# Reading a minibinder interface on an ApeA N-terminal domain-containing protein

The surface our binder covers is a patchwork of helices and loops, with nonpolar side chains next to charged ones. It belongs to an ApeA N-terminal domain-containing protein from Actinomycetes. All structures and binding effects described here are computed predictions, not measurements.

Target sequence: MDIDNDVAGLFRMNPEKSRVHVGPEFARLAASARSASGLSLNEYFDLAEALYTESRKRSAKRTPMVHPGVGLPPRVRDTIKREIPEKPGEDPIDIRWDTFADELLFRVDRDQRTLWLNKRYRKMLLGGKHGGLNDLPLLKSLLYLLVSNVFEGNHLGPKDKDNIALWQTILTAAARAERQ

Starting binder: SLQRLMVEIAAHQMGDDYPEERERLQAAADEGDREALLAAIEAGIEQADEDGDYQLRGILILLRAVVTQ

Modelled complex:
């Protein structure tokens, strides 16, 4: 089975990502041009919807992120601190290995502020490299970037749960395929 | 491959918010054109940086590191 083709197909079939977005510079241009253009009522409503949708997109994407703690090399943590604004009032996210009863690649533990990785995959993923507290920085950084936002706030929402399930399914399948 | 997996992860995170960047990235990867792939990654980084999309920007920076290894 060609895992690359299966993965590509799965990603491209995800409908949750189809939202219309308009940037801030378009909003300013539209505001300055509305009266001069003589837009119809329906065109004003369509334009207003587009401007509102874009404003929400831009605001959501400028959100600071919870920073990583234990589990990544100092150079990687320093890079993240430099490049990404820190979410105030949130404790760091540790990334650690644990023994799992199941085949899932990772688990989000909001109570312990920890992204747990399934130790059954550790030796294979290391591929002969030495293990350690800060091992596999590429995988850990990727997972951190994909799931750090689910550590924010008081509880896990339905979209966060769906997003975790998506990454869990795809990345666990990839890890299992690499072991065979 | 790791490179192809990360291309698809990045494309997924781009979604419909970055439709031209997503198509360019996937097309370059499909063709196996390393220069085109790096150019698509850099364009995506620039757009994500402009938008303050730190998650996507970070994912694309990791992908760039994988491609340039």
């Amino acid at each position: 089975m060609d895992i690359d083709n299966d993965v590509a197909g799965l990603f491209r079939m995800n409908p949750e990502k189809s939202r219309v977005h308009v940037g801030p510079e378009f909003a300013r241009l539209a505001a300055s041009a509305r009266s001069a253009s003589g837009l119809s009522l329906n065109e004003y409503f369509d334009l207003a919807e587009a401007l509102y949708t874009e404003s929400r997109k831009r605001s959501a994407k400028r959100t600071p992120m919870v920073h990583p703690g234990v589990g990544l090399p100092p150079r990687v943590r320093d890079t993240i601190k430099r490049e990404i604004p820190e979410k105030p009032g949130e404790d760091p996210i540790d990334i650690r290995w644990d023994t799992f009863a199941d085949e899932l690649l990772f688990r989000v533990d909001r109570d312990q502020r920890t992204l747990w990785l399934n130790k059954r995959y550790r030796k294979m993923l290391l591929g002969g490299k030495h293990g350690g507290l800060n091992d596999l920085p590429l995988l850990k950084s990727l997972l951190y970037l994909l799931v750090s936002n689910v550590f924010e706030g008081n509880h896990l929402g339905p979209k966060d749960k769906d997003n975790i399930a998506l990454w869990q399914t795809i990345l666990t399948a990839a890890a299992r395929a690499e072991r065979q | 491959s790791l490179q192809r997996l990360m291309v698809e992860i990045a494309a997924h995170q781009m979604g419909d918010d970055y439709p031209e960047e997503r198509e360019r990235l996937q097309a370059a990867a499909d063709e196996g054109d390393r220069e085109a792939l790096l150019a698509a990654i850099e364009a995506g980084i620039e757009q994500a940086d402009e938008d303050g999309d730190y998650q996507l920007r970070g994912i694309l920076i990791l992908l760039r590191a994988v491609v340039t290894q």

The binder has 69 residues and initially meets the target mainly through helices 1 and 4. Each step mutates the current lead, the best binder so far, and is judged against it.

## Step 1: Helix 4

How does the Ile61→Met variant compare with the starting binder in affinity?

Result: It is predicted to outperform it. Ile61 has no lasting target contact, whereas methionine rests against the target's Glu83, and the binder's Gln55 picks up the target's Met65. Without isoleucine's branch beside the backbone, the side chain may reach the target more easily. Met61 is carried forward.

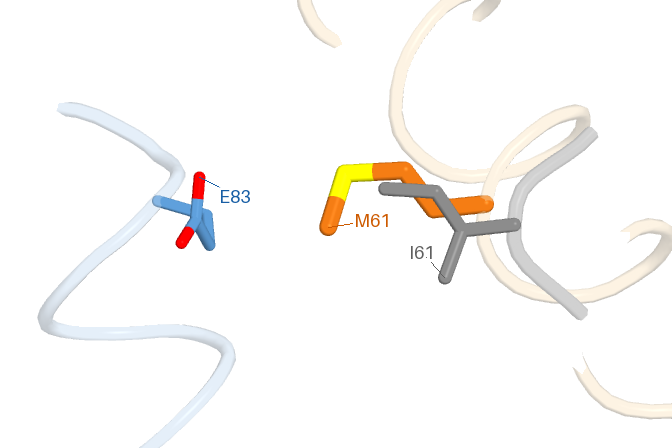
Ile61→Met beside Glu83, with the old side chain gray, the new one orange and target residues blue. Only one of the repeated predictions is pictured each time, with dashes for its possible hydrogen bonds; a bond that most other predictions lack is treated as absent in the text.

## Step 2: The start of helix 1

Would Leu2→Glu be a gain or a loss for binding?

Result: A predicted loss. Both side chains only graze the target's Leu138, but the binder shifts: its Ile59 gains the target's Leu146 while its Gln55 loses Met65. A charge probably suits this nonpolar neighborhood poorly. Leu2 stays.

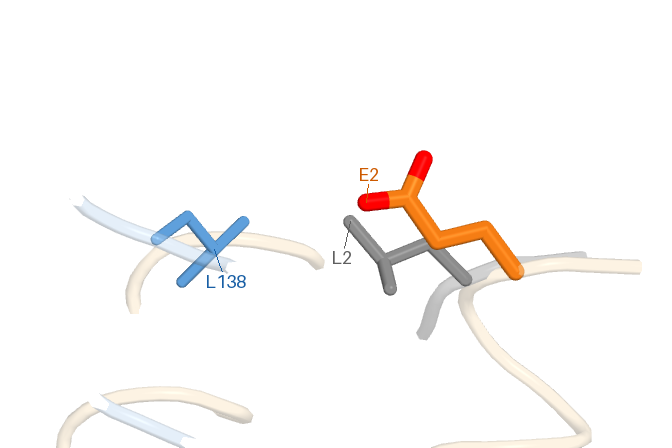
Leu2→Glu with the target's Leu138.

## Step 3: Early in helix 4

Does Gln55→Phe cost us anything in binding?

Result: Yes, the predicted loss is large, and the variant cannot be placed reliably on the target. Gln55 touches the target's Met65 and hydrogen-bonds to the backbone of Leu145 and Leu146. A phenyl ring cannot form those bonds, which likely matters. Gln55 stays.

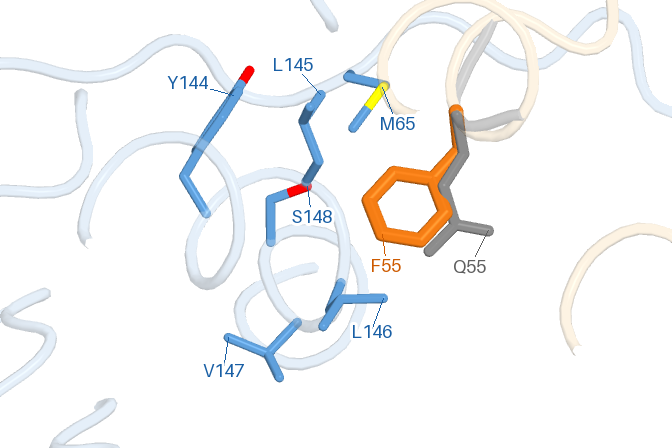
Gln55→Phe overlaid on the earlier pose, near the target's Met65, Leu145 and Leu146.

## Step 4: Helices 2, 3 and 4

Do Gln26→Lys, Glu50→Arg and Arg57→Lys strengthen binding?

Result: Yes, predicted binding is much stronger. Lys57 keeps arginine's salt bridge to the target's Glu83, and also nestles against that residue and hydrogen-bonds to its backbone. Position 26 trades a glancing contact with the target's Arg12 for one with Asn42, and position 50 gives up a faint touch on Arg62. As the binder resettles, its Asp53 and Tyr54 lose their hold on the target's Lys61 and Arg62, respectively.

Lysine's closer fit is a plausible cause, though no mutation is tested alone. All three join the current lead.

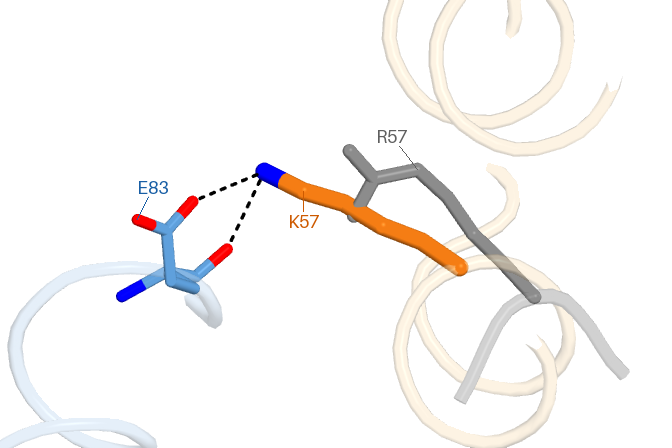
Arg57→Lys with the target's Glu83.

## Step 5: Helix 4 and the loop before it

How does a variant with Asp53→Gln, Tyr54→Lys and Met61→Tyr compare in affinity?

Result: It falls far short in the prediction, with no dependable bound arrangement. In the current lead, Asp53 skims the target's Arg62, Tyr54 lies against Ile84 and Pro85, and Met61 meets Glu83. Replacing a broad ring with a charged chain may undo the nonpolar contact, but the three effects cannot be separated. None is kept.

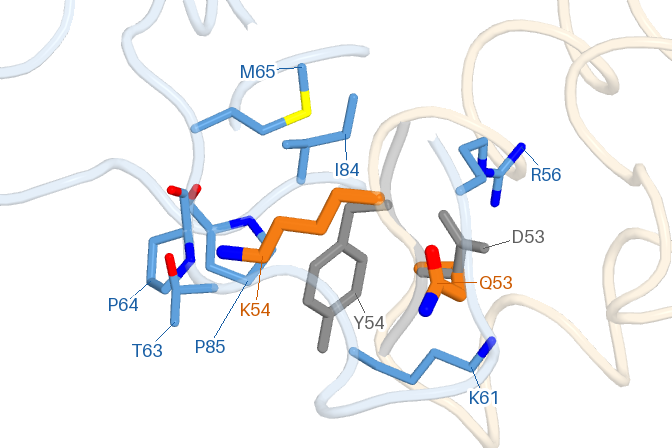
Tyr54→Lys and Asp53→Gln overlaid on the earlier pose, near the target's Lys61, Ile84 and Pro85.

## Step 6: Helices 1 and 4

Would Met14→Trp, Tyr54→Glu, Gln55→Leu and Gly58→Gln be a gain or a loss?

Result: A large predicted loss of binding, with no trustworthy placement. Met14 has no regular target contact, but the other mutations remove Tyr54's ring, remove Gln55's hydrogen-bonding amide and add bulk near the target's Ile84 and Leu145. Any of these could contribute. The current lead stands.

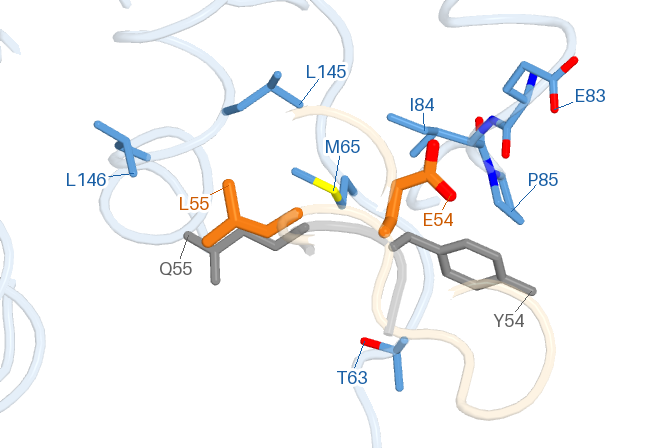
Tyr54→Glu and Gln55→Leu overlaid on the earlier pose, near the target's Ile84, Pro85, Leu145 and Leu146.

## Step 7: Positions 5, 12 and 54

Do Leu5→Ser, His12→Phe and Tyr54→Met cost us anything?

Result: Yes, predicted binding drops sharply and the binder's position becomes uncertain. Leu5 covers the target's Leu41, His12 sits against Phe45, Leu166 and Trp167, and Tyr54 meets Ile84 and Pro85. Serine offers little nonpolar surface, and the other replacements may fit their sites less well. The set is dropped.

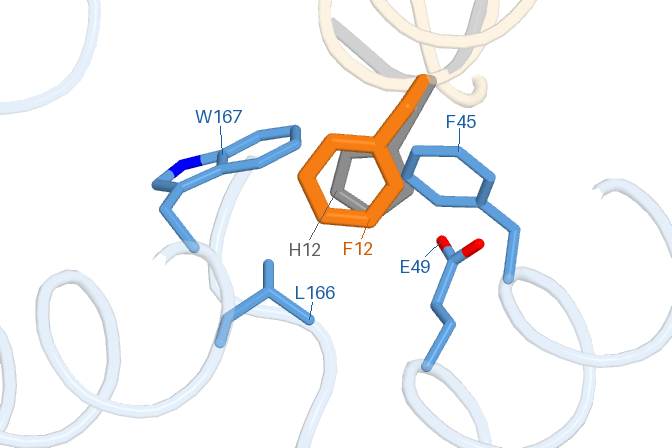
His12→Phe overlaid on the earlier pose, near the target's Phe45, Leu166 and Trp167.

## Step 8: Positions 5, 55 and 66

Do Leu5→Tyr, Gln55→Asn and Val66→Lys strengthen binding?

Result: No, predicted binding is much weaker. In a shifted arrangement, Tyr5 leaves the target's Leu41 for Ile170, Leu171 and Ala174, hydrogen-bonding to the Ile170 backbone. The shorter Asn55 retains Met65 and the Leu145 backbone bond but swaps the Leu146 bond for one to Ser148. Lys66 loses valine's contact with the target's Leu138, which the binder's Met6 now touches.

New contacts need not repay the ones they displace. These mutations are discarded.

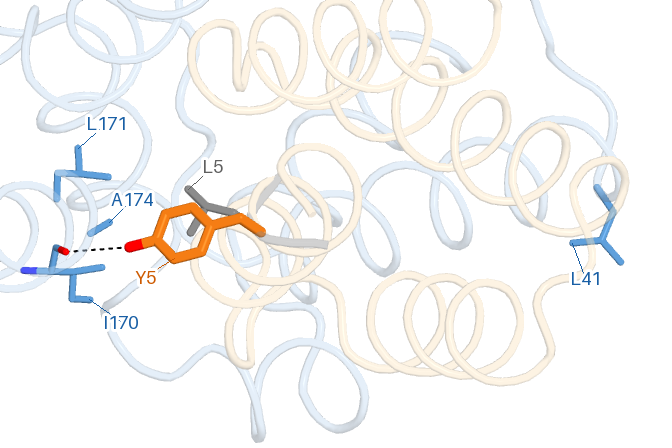
Leu5→Tyr with the target's Leu41, Ile170, Leu171 and Ala174.

## Step 9: The middle of helix 4

How does the Gly58→Phe variant compare with the current lead in affinity?

Result: It is predicted to fall far short, and no convincing complex emerges. Gly58 lightly touches the target's Ile84 and Leu145. That can look like a space to fill, but glycine may be what lets the helix approach so closely, leaving no room for a ring. Gly58 stays.

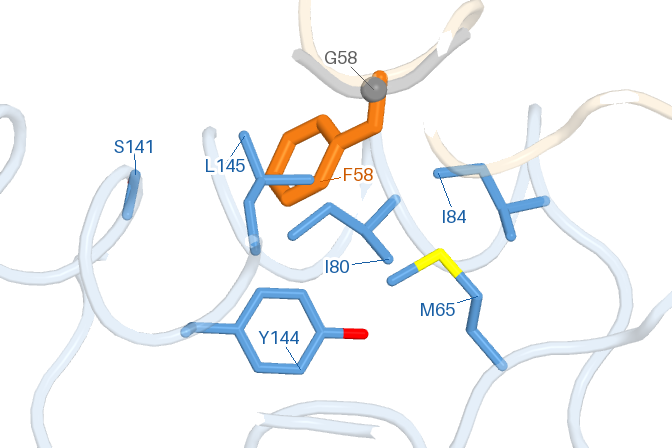
Gly58→Phe among target residues including Ile84 and Leu145.

## Step 10: Along helix 1

Would Leu2→Arg, Met6→Ser, Ile9→Lys and Gln13→Gly be a gain or a loss?

Result: A large predicted loss of binding, with the docking left unresolved. The original residues form a stripe across the target's Leu138, Leu142, Leu146 and Trp167. Two charges and two smaller side chains probably spoil this water-excluding contact. None is adopted.

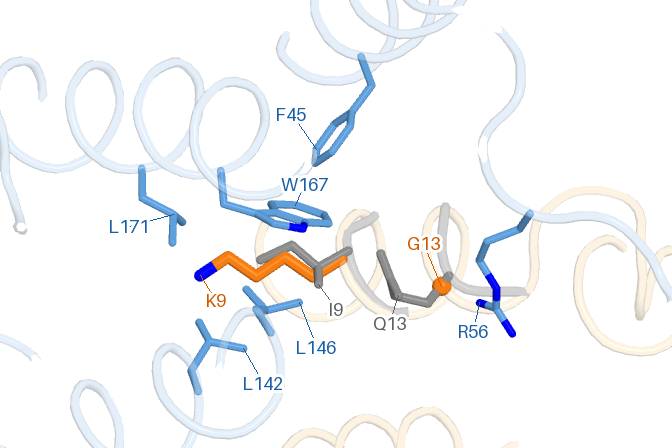
Ile9→Lys and Gln13→Gly overlaid on the earlier pose, near the target's Leu142, Leu146 and Trp167.

## Step 11: Along helix 4

Do Tyr54→Arg, Met61→Phe and Val66→Thr cost us anything?

Result: Yes, a great deal of predicted binding, and the placement is unreliable. The original residues meet the target's Ile84 and Pro85, Glu83, and Leu138, respectively. Arginine and threonine bring polarity to nonpolar partners, which may explain the loss, although the ring at binder position 61 could share the blame. The current lead is unchanged.

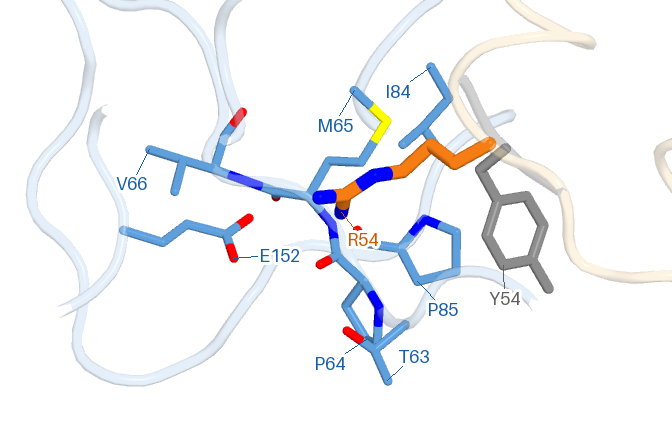
Tyr54→Arg overlaid on the earlier pose, near the target's Ile84 and Pro85.

## Step 12: The first loop and helix 4

Do Asp16→Asn, Asp17→Glu and Lys57→Arg strengthen binding?

Result: No, it is predicted to weaken greatly. Position 16 remains without a steady partner, while position 17 exchanges a brush with the target's Arg58 for a salt bridge to Lys61. Arg57 still pairs with the target's Glu83 but lacks lysine's close fit and backbone bond. With step 4, this suggests that charge alone is not enough here, though neither step isolates position 57. All three are rejected.

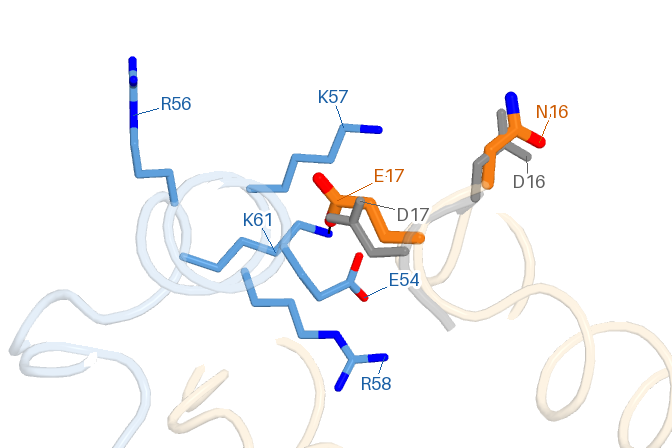
Asp17→Glu and Asp16→Asn near the target's Arg58 and Lys61.

## Step 13: Positions 6, 9 and 61

How does a variant with Met6→Phe, Ile9→Leu and Met61→Pro compare in affinity?

Result: It is predicted to fall far short, without a credible docked structure. Met6 and Ile9 share the target's Leu142, with Ile9 also reaching Leu146 and Trp167. Their replacements stay nonpolar but change shape. Proline, in place of the methionine beside the target's Glu83, may also disrupt helix 4. Nothing is carried forward.

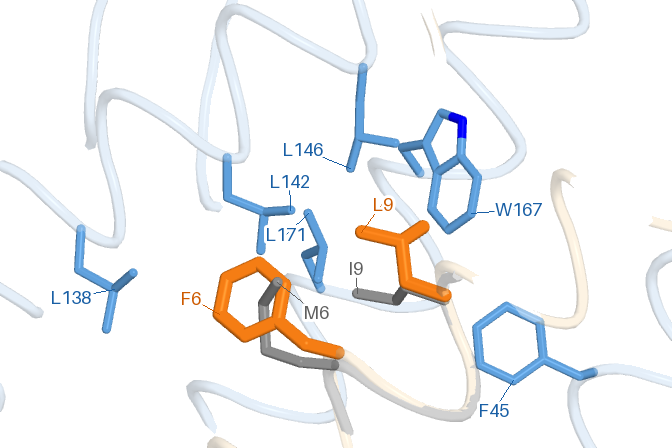
Ile9→Leu and Met6→Phe overlaid on the earlier pose, near the target's Leu142, Leu146 and Trp167.

## Step 14: Helices 3 and 4

Would Asp51→Gln, Gly58→Ile and Met61→Arg be a gain or a loss?

Result: A large predicted loss of binding, with no well-defined complex. Asp51 only grazes the target's Lys61. Arginine might seem a natural successor to methionine beside the target's Glu83, but any benefit could be masked by crowding at binder position 58, as step 9 suggests. The current lead remains.

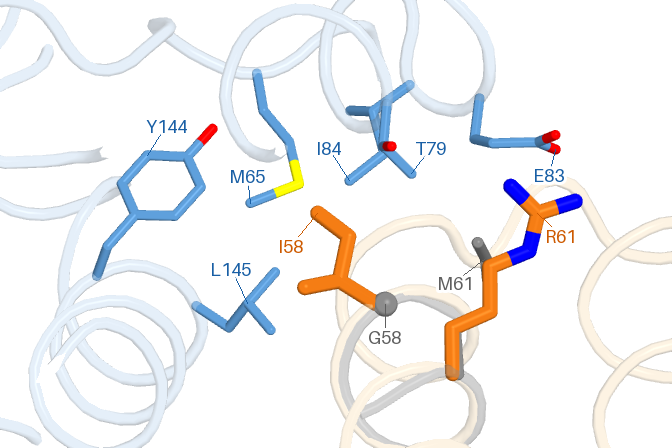
Gly58→Ile and Met61→Arg overlaid on the earlier pose, near the target's Glu83, Ile84 and Leu145.

## Step 15: Helices 1 and 2

Do Leu2→Phe, Glu8→Phe, Ile9→Val and Ala29→Tyr cost us anything?

Result: No, predicted binding improves. Phe2 extends leucine's contact with the target's Leu138 to Leu139 and Leu142. Where Glu8 meets Asn42 and Phe45, Phe8 settles among the target's Tyr44, Phe45, Ala48, Trp167 and Ile170. Val9 keeps isoleucine's partners, and Tyr29 reaches the target's Leu41, where alanine has no stable contact.

The binder also moves, letting its Arg4 touch the target's Ser40 and hydrogen-bond to the backbone of Ser37 and Leu39. Broader coverage of nonpolar surface probably helps, though the credit belongs to the group. All four enter the current lead.

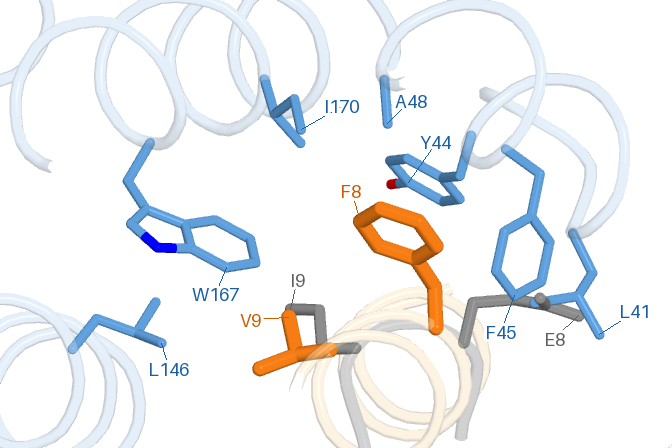
Glu8→Phe and Ile9→Val with the target's Tyr44, Phe45, Leu146, Trp167 and Ile170.

## Step 16: Positions 9, 30 and 55

Do Val9→Gly, Asp30→Glu and Gln55→Asp strengthen binding?

Result: No, predicted binding is far weaker and the binder's location is in doubt. Asp30 merely skims the target's Leu41. Glycine removes the side chain that meets Leu142, Leu146 and Trp167, and aspartate cannot donate hydrogen bonds to the target's backbone as glutamine can. Either could be costly, and the set is dropped.

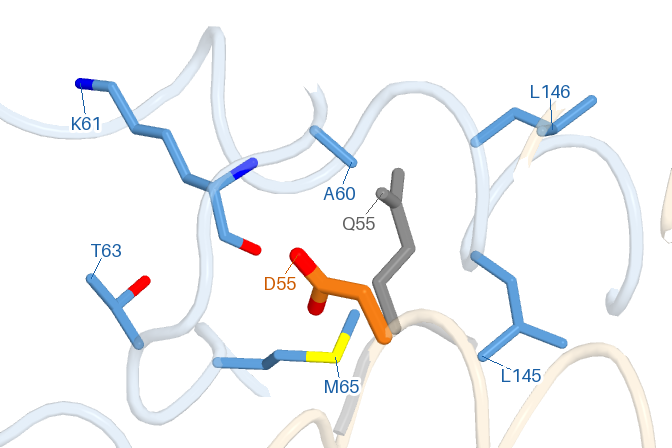
Gln55→Asp overlaid on the earlier pose, near the target's Met65, Leu145 and Leu146.

## Step 17: Position 61

How does the Met61→Leu variant compare with the current lead in affinity?

Result: The predictions match closely. Both side chains lie against the target's Glu83, and neither branches beside the backbone as isoleucine does, so they may serve equally well. With no clear gain, Met61 stays.

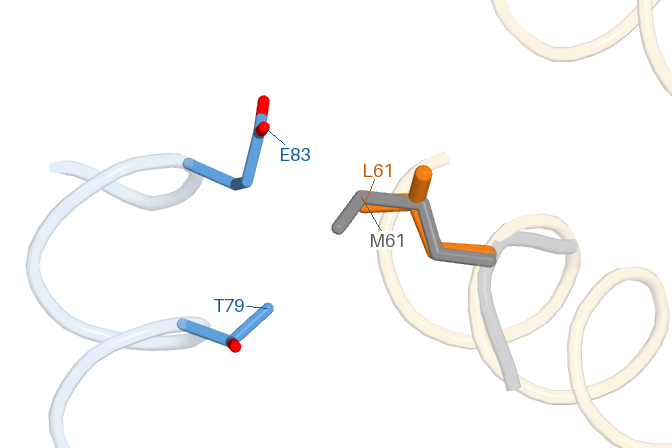
Met61→Leu with the target's Thr79 and Glu83.

## The final design

The best design combines the mutations from steps 1, 4 and 15. It is predicted to bind far better than the starting binder, with a confidently modelled interface.

Final binder: SFQRLMVFVAAHQMGDDYPEERERLKAAYDEGDREALLAAIEAGIEQADRDGDYQLKGILMLLRAVVTQ

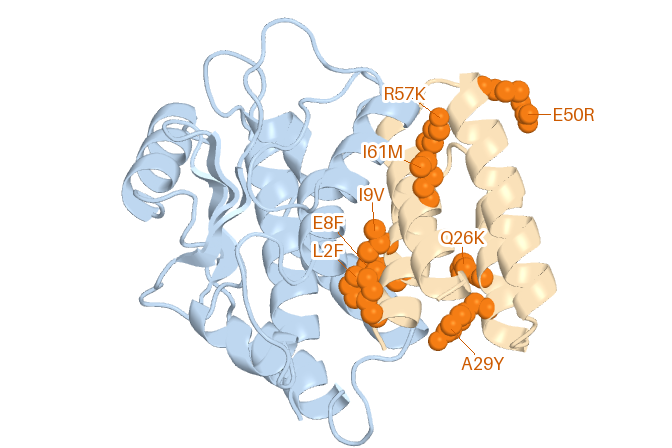
The final complex, with the target pale blue, the binder pale orange and side chains that differ from the start as orange spheres.

## What this target wants

The predictions favor broad nonpolar coverage from helix 1. The binder's Phe2, Leu5, Met6 and Val9 gather around the target's Leu142, while Phe8 fits among Tyr44, Phe45 and Trp167. The binder's His12 and Gln13 also border Trp167, and its Arg4 supplies backbone hydrogen bonds beside the spot where Tyr29 covers the target's Leu41.

On helix 4, they favor glutamine at 55 for the target's Leu145 and Leu146 backbone, and glycine at 58 for clearance. Lysine at 57 and methionine or leucine at 61 suit the target's Glu83. The binder's Tyr54 rests on Pro85, and its nonpolar Ile59, Leu62 and Val66 cover the patch from Leu138 to Leu145.

Single mutations argue against a negative charge at binder position 2 and a phenyl ring at 55 or 58. Grouped mutations warn, less specifically, against replacing Tyr54, putting charge into the nonpolar stripe, stripping its side chains, or placing proline within helix 4.